The target is a tetratricopeptide repeat-containing protein from Thiohalomonas denitrificans, or possibly one domain of it. The site is a mostly helical surface of mixed charged, polar and hydrophobic side chains, and the binder is a nanobody.

Target sequence: MIKPVRRAVFFGLILASLVSGCAMQPPTPATTPQNPAVAELLAAASAETSAGRFPQAIAVLERALRIEPRNPLLWQELARVYLQRGDYRQAEQMAARSNSWVGSNRSLLAENWRIIGAAREQRGDPTGARAAFERAAQLEHL

Starting nanobody: QVQLQESGGGLVQPGGSLRLSCAASGTIVSSLVMGWYRQAPGKERELVASITGSGRTNYAESVEGRFTISRDNVKNTLYLQMNSLKPEDTAMYYCRDFLRNSWGQGTQVTVSS

Backbone model:
């Protein structure tokens, strides 16, 4: 009785290949929610925003902000919602609020400055938009 | 990661029309704001038109009423319909995804008699 073992060896090789792929995971998140429920709410809000369901996205983000009012990712996602709606003043204000909590996270700061730049461009402030995009580029060493 | 490629530029007479396309290598459903810029020789790159994911548009005053931006999330393509073209519209035209800071390589539009 010597036949059943060869199948297991082939599955082992496939698993080793998948482990090698895991070494190429993206860098750590720009900011980490401290509460796992907030991380799930943030993901849900991002999905609602992508689907164009902006009132639902805002409601979800407001729930998350009651749990973690100083989480810069929540303020940034709220800025993304307002940007999509064409509420460019609110988008800029929410991104600036995100910046007040970011600390030294350059990736998150750069993203917020790009949101501010986009909002300023849409409001007819190309000088302010250029300054914001240049600030983002400096943070990314472009 | 989205790569952008413009097409549809060319030589056209004043009063003519062109339609620019910007093909994305992936979905643009999550692209919150996209736009068209142009750069004439010796000038800085300027915003021509932009569109949000919800379909809200903005236009430079110099092109409003003549140009129309649109996006097709099924085909993952951004468009610029350019009507009543003028010699001052001559420029290299670039597609941009604002938040990914992604640019296309550009397509030349030349308006001359």
């Amino acid at each position: 009785m010597i036949k059943p073992v060869r199948r297991a060896v082939f599955f082992g090789l496939i698993l080793a290949s998948l482990v090698s792929g895991c070494a190429m995971q993206p860098p750590t998140p720009a900011t980490t929610p401290q509460n796992p429920a907030v991380a799930e709410l943030l993901a849900a809000a991002s999905a609602e925003t992508s689907a164009g369901r902006f009132p639902q996205a805002i409601a979800v983000l407001e729930r998350a902000l009651r749990i973690e009012p100083r989480n810069p990712l929540l303020w940034q996602e709220l800025a993304r919602v307002y940007l999509q709606r064409g509420d460019y003043r609110q988008a800029e204000q929410m991104a600036a609020r995100s910046n007040s909590w970011v600390g030294s996270n350059r990736s998150l700061l750069a993203e917020n400055w790009r949101i501010i730049g986009a909002a300023r461009e849409q409001r007819g402030d190309p000088t302010g938009a250029r300054a914001a995009f240049e600030r983002a580029a400096q943070l990314e060493h472009l | 990661q989205v790569q952008l490629q413009e097409s549809g530029g060319g030589l056209v007479q004043p009063g003519g029309s062109l339609r620019l396309s910007c093909a994305a290598s992936g979905t643009i459903v999550s692209s919150l704001v996209m736009g068209w810029y142009r750069q004439a020789p010796g000038k800085e790159r300027e915003l021509v038109a932009s569109i949000t994911g919800s379909g809200r548009t903005n236009y430079a005053e110099s092109v409003e009423g003549r140009f129309t931006i649109s996006r097709d999330n099924v085909k993952n393509t951004l468009y610029l319909q350019m009507n009543s073209l003028k010699p001052e519209d001559t420029a290299m035209y670039y597609c941009r995804d604002f938040l990914r800071n992604s640019w296309g390589q550009g397509t030349q539009v030349t308006v001359s008699s």

Numbering is sequential along each chain and follows no antibody scheme. All structures and outcomes here are computed predictions, untested by experiment. Each variant is built on, and compared with, the current lead, initially the starting nanobody.

The first substitution is Leu99Gly in the binder's CDR3. The leucine rests against the target's Leu83, Arg114 and Ile115, and its backbone hydrogen-bonds to Arg114. The prediction flags a possible large loss of affinity. No reliable binding pose emerges, probably because glycine leaves a hydrophobic patch uncovered and loosens the loop.

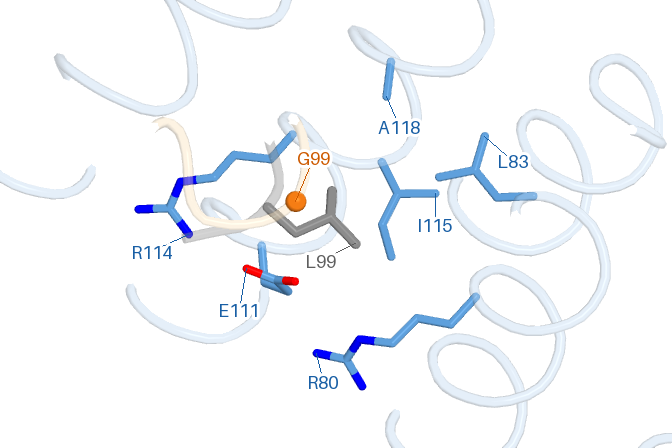
Leu99Gly near target Leu83, Arg114 and Ile115, with the old side chain gray, the new one orange and target residues blue. The close-ups each come from a single predicted structure, whose polar contacts are dashed; a bond that most other predictions lack is treated as absent in the text.

Arg96Val replaces a CDR3 arginine that lies against the target's Phe133. When it is applied, predicted binding weakens sharply. The variant has no dependable pose. Arginine can lay its long chain and flat, charged tip along an aromatic ring, which valine is probably too short to reach.

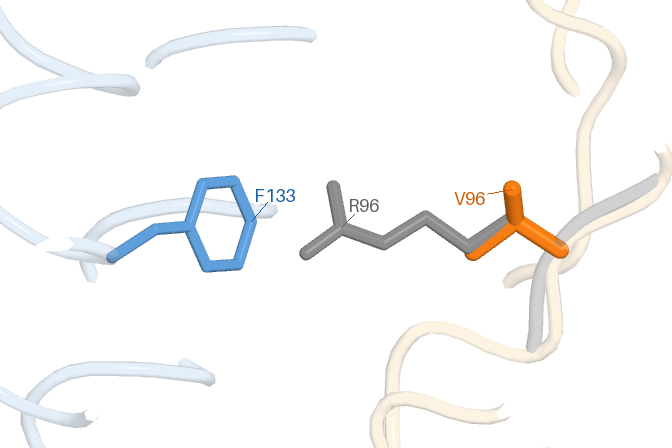
Arg96Val near target Phe133, with the variant overlaid on the earlier pose.

In CDR2, Gly53Pro alters a residue whose backbone hydrogen-bonds to the target's Gln84. On this prediction, binding would be much weaker. The binder cannot be placed with confidence. Proline lacks an amide hydrogen and restricts the backbone, either of which could disrupt this contact.

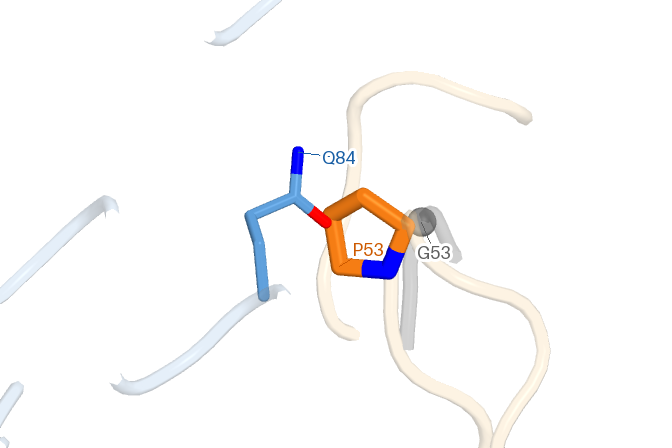
Gly53Pro near target Gln84, with the variant overlaid on the earlier pose.

Phe98Met changes a CDR3 residue that sits against the target's Ala118 and Glu121. The model indicates greatly improved binding, and this variant becomes the current lead. Methionine keeps those contacts and adds the target's Phe133, although binder Thr52 loses hold of Gln84 and binder Asn58 loses a hydrogen bond to Gln122. A flexible hydrophobic chain seems to fit here better than a rigid ring.

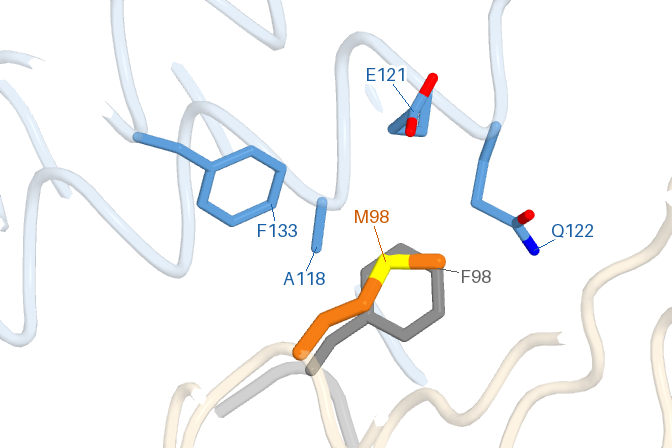
Phe98Met among target Ala118, Glu121, Gln122 and Phe133.

Arg56Lys exchanges a CDR2 arginine that leans on the target's Arg85 and Gly86. Carrying it, the binder is predicted to bind about as well as the current lead, which is retained. Lysine only grazes this region, while binder Ser31 and Thr52 gain hydrogen bonds to target Gln84 and binder Leu32 loses its contacts. These shifts may offset one another.

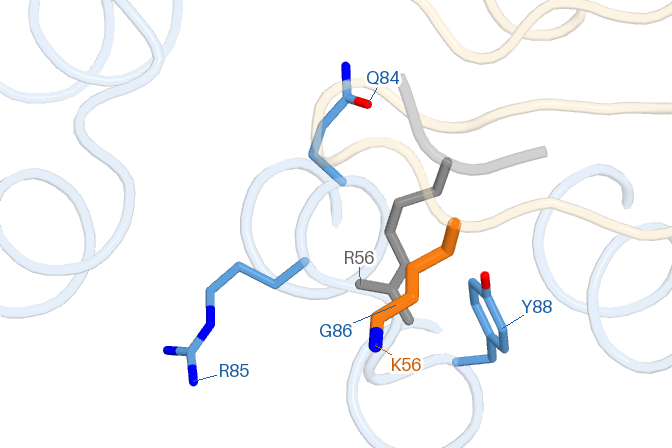
Arg56Lys beside target Arg85, Gly86 and Tyr88.

The next variant combines Arg96Trp and Leu99Ile, replacing the CDR3 residues that meet the target's Phe133 and its Leu83, Arg114 and Ile115 patch, respectively. The model flags a possible steep drop in affinity. It finds no trustworthy pose. Tryptophan's bulk or isoleucine's branching near the backbone could be responsible, but their effects cannot be separated.

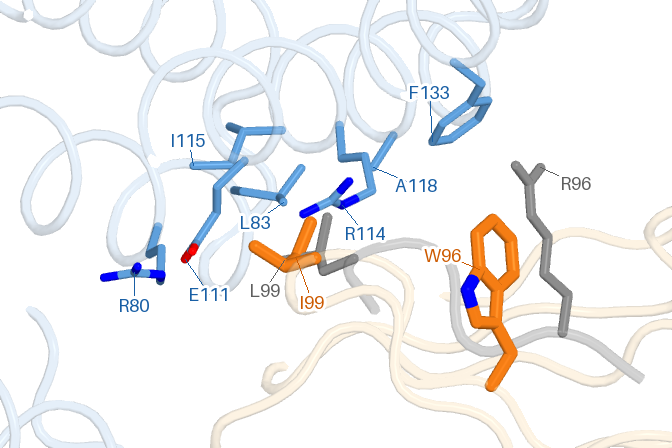
Arg96Trp and Leu99Ile with target Leu83, Arg114, Ile115 and Phe133.

Arg96Ile changes only the arginine facing the target's Phe133. With it applied, computed binding weakens greatly. Again the pose is unresolved. Every replacement tried here is hydrophobic and uncharged, suggesting that arginine's charge or shape supplies something that hydrophobicity cannot.

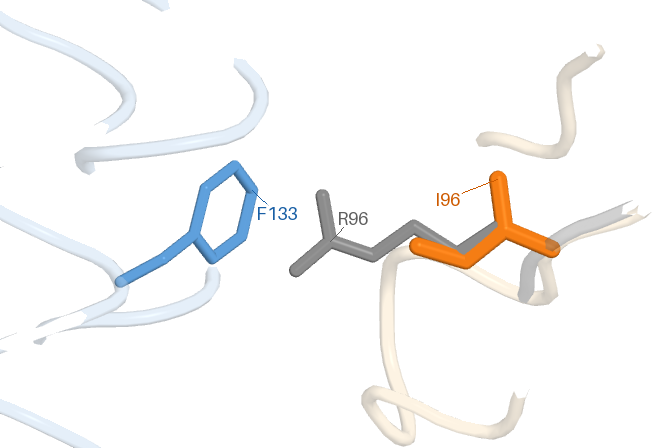
Arg96Ile near target Phe133, with the variant overlaid on the earlier pose.

Asn101Trp enlarges a CDR3 residue that just brushes the target's Arg114. By this prediction, binding would be weaker. Tryptophan reaches the target's Phe133, and binder Ser31 and Thr52 gain contact with Gln84. However, binder Leu99 no longer rests on Arg114, and binder Leu32 leaves Arg80 and Gln84. The large ring may win its contact by displacing others.

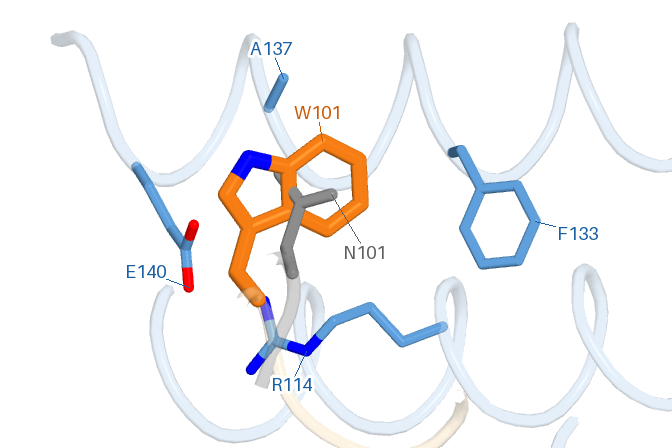
Asn101Trp near target Arg114 and Phe133.

Arg56Tyr and Met98Trp together put rings in place of the CDR2 contact with target Arg85 and Gly86 and the CDR3 contact with target Ala118, Glu121 and Phe133. The model indicates severely impaired binding. The nanobody docks differently, with Tyr56 against the target's Arg130 and Phe133, and Trp98 against its Arg114 and Ile115. Either substitution could have upset the original fit.

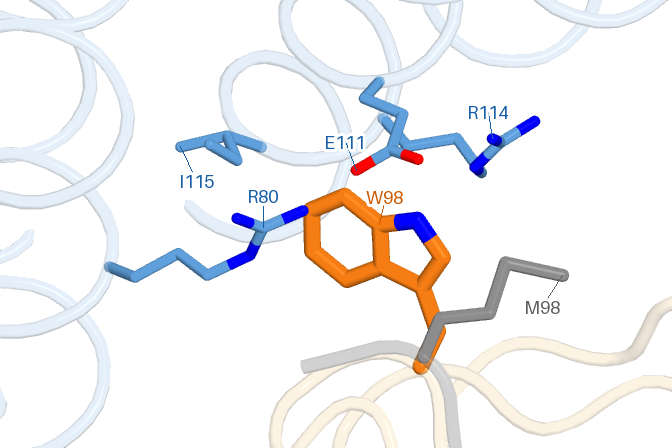
Met98Trp near target Arg114 and Ile115, with the earlier binder overlaid on the variant's pose.

In CDR1, Leu32Thr replaces a leucine lying against the target's Arg80 and Gln84. Carrying it, the nanobody is predicted to be a stronger binder, and it becomes the current lead. Threonine touches Gln84 only lightly. The backbone of binder Arg45 gains a hydrogen bond to target Arg130, while binder Leu99 loses its packing against Arg114. A small polar residue plausibly suits these polar neighbours better than leucine.

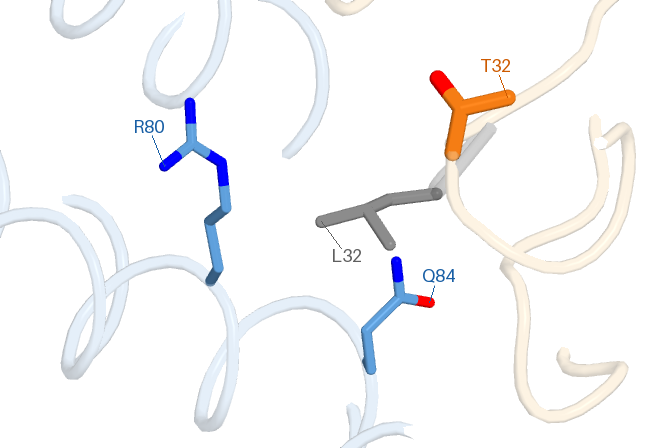
Leu32Thr beside target Arg80 and Gln84.

Met98Asn alters the CDR3 residue spanning the target's Ala118, Glu121 and Phe133. The prediction flags a possible large affinity loss. No convincing pose remains. Shorter and polar, asparagine probably cannot cover the alanine and reach the aromatic ring as methionine does.

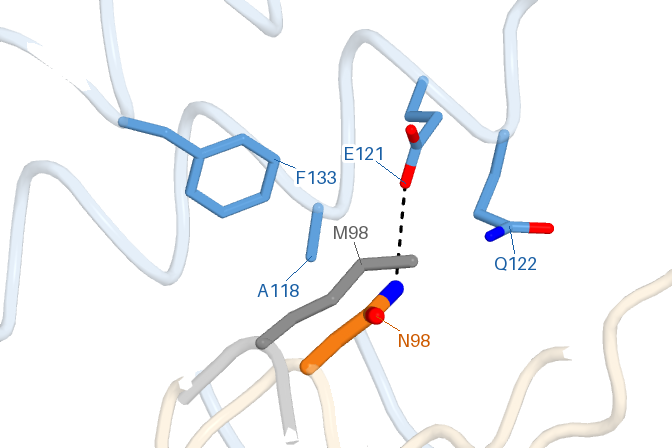
Met98Asn among target Ala118, Glu121 and Phe133.

Thr52Ile in CDR2 is paired with Arg100Ser in CDR3. The threonine rests on the target's Gln122, and the arginine skims its Arg114. When both are applied, modelled binding strengthens, and this variant becomes the current lead. Isoleucine spans the target's Gln84, Tyr88 and Gln122, while serine stays marginal. Binder Ser54 gains a backbone-to-backbone hydrogen bond with Gln84, although binder Val33, Arg45 and Asn58 give up contacts. Fuller packing at 52 may help, as may removing a positive charge near Arg114, but neither substitution is tested alone.

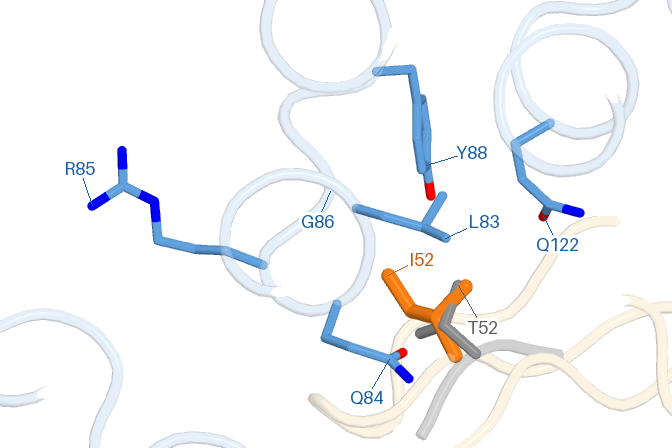
Thr52Ile among target Gln84, Tyr88 and Gln122.

Arg56Leu replaces a CDR2 arginine that now only grazes the target's Gly86 and Tyr88. On this prediction, binding would be far weaker. The pose changes, leaving leucine in faint contact with the target's Arg130. The arginine's sparse contacts do not explain so large an effect. Since lysine is tolerated, a long, positively charged side chain may matter here.

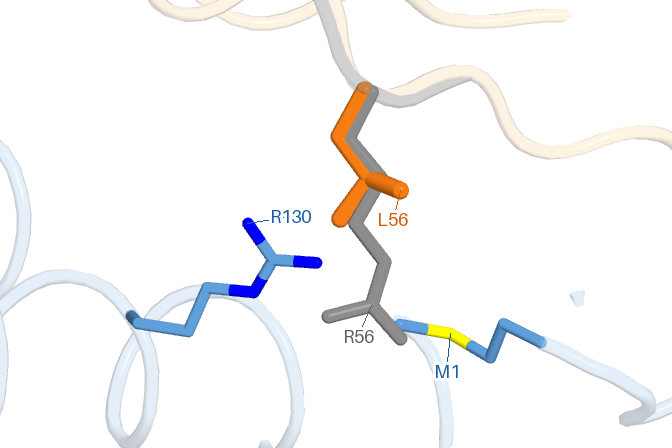
Arg56Leu near target Arg130, with the earlier binder overlaid on the variant's pose.

Ile52Tyr changes the CDR2 residue nestled among the target's Gln84, Tyr88 and Gln122. The model indicates greatly impaired binding. It cannot settle on a pose, perhaps because a space that accepts threonine and isoleucine is too tight for an aromatic ring.

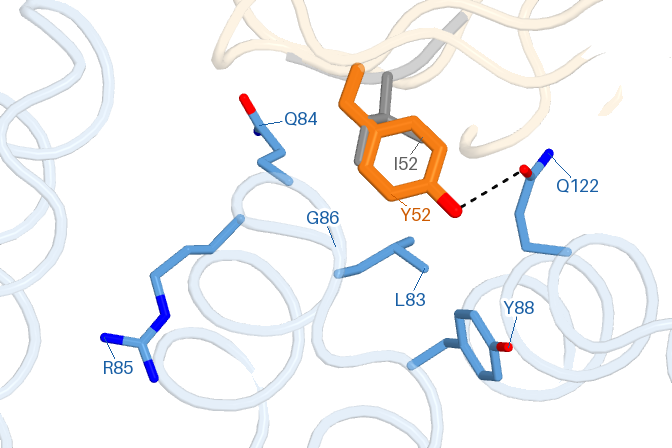
Ile52Tyr among target Gln84, Tyr88 and Gln122.

Ser31Asn modifies a CDR1 residue whose backbone hydrogen-bonds to the target's Gln84. Carrying it, the binder is expected to bind much like the current lead, which stays in place. Asparagine preserves that bond and adds packing and a hydrogen bond with the target's Ser50. The new bond may merely replace one made to water.

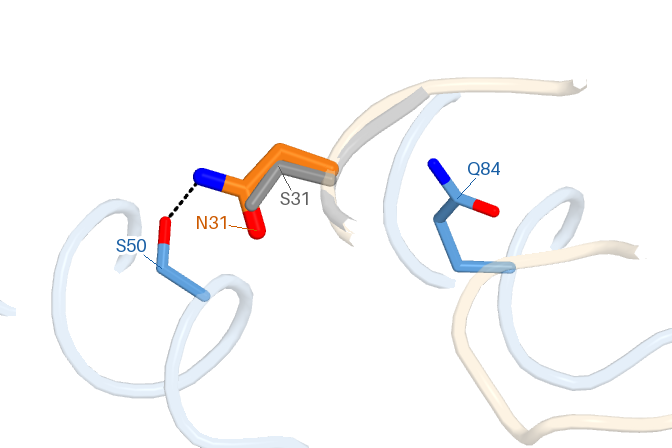
Ser31Asn beside target Ser50 and Gln84.

Thr32Ile changes the neighbouring CDR1 residue, whose backbone also hydrogen-bonds to the target's Gln84 in the current lead. The prediction flags a possible loss of affinity. Isoleucine makes only slight contact with Gln84, and the bond is gone. Binder Val33 loses target Ala118, although binder Asn58 gains a hydrogen bond to the backbone of Gln122. Like leucine, isoleucine may be too large or too hydrophobic here.

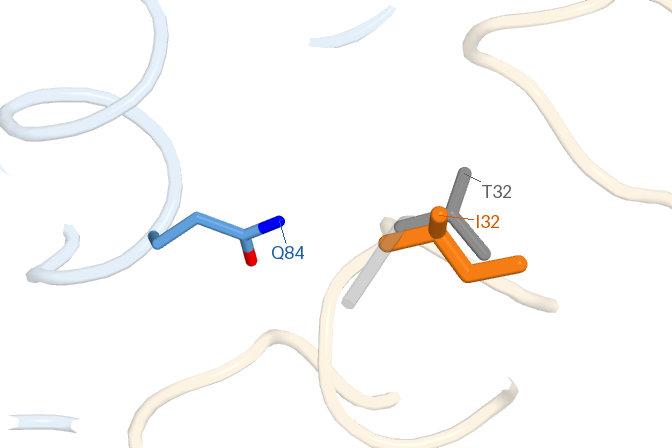
Thr32Ile beside target Gln84.

The best design overall carries Leu32Thr, Thr52Ile, Phe98Met and Arg100Ser. It is predicted to bind far better than the starting nanobody, with a confidently modelled interface.

Final nanobody: QVQLQESGGGLVQPGGSLRLSCAASGTIVSSTVMGWYRQAPGKERELVASIIGSGRTNYAESVEGRFTISRDNVKNTLYLQMNSLKPEDTAMYYCRDMLSNSWGQGTQVTVSS

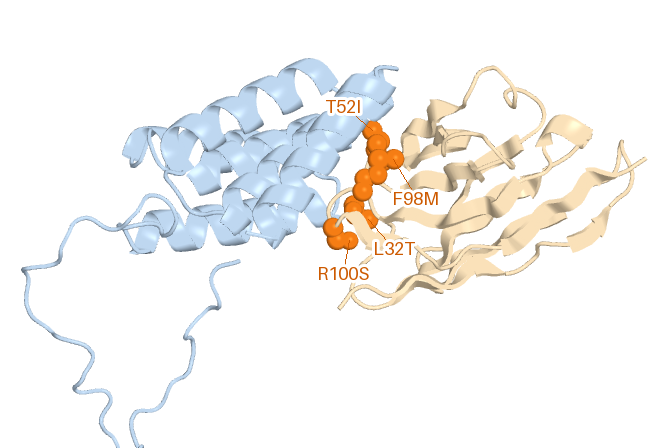
The final complex, with the target pale blue, the binder pale orange and side chains that differ from the start shown as orange spheres.

Against this target, the predictions favor a CDR3 with arginine at 96 facing the target's Phe133, flexible and hydrophobic methionine at 98 across Ala118, Glu121 and Phe133, and leucine at 99 on Leu83 and Ile115. They also favor backbone hydrogen bonds to the target's Gln84 from binder positions 31, 32, 53 and 54, with small, polar threonine at 32 and glycine at 53. Isoleucine fits at 52, though its benefit is seen only alongside serine at 100, and position 56 accepts arginine or lysine. Supporting contacts, never varied, include binder Glu44 in a salt bridge with target Arg130, binder Tyr37 and Leu47 against Glu121, and binder Ser50 hydrogen-bonded to Gln122.

The predictions disfavor larger hydrophobic residues at binder position 32, tyrosine at 52, proline at 53, leucine at 56, hydrophobic replacements at 96, asparagine at 98, glycine at 99 and tryptophan at 101. Across the site, they reward side chains that match the local space and polarity more consistently than those that simply add contacts.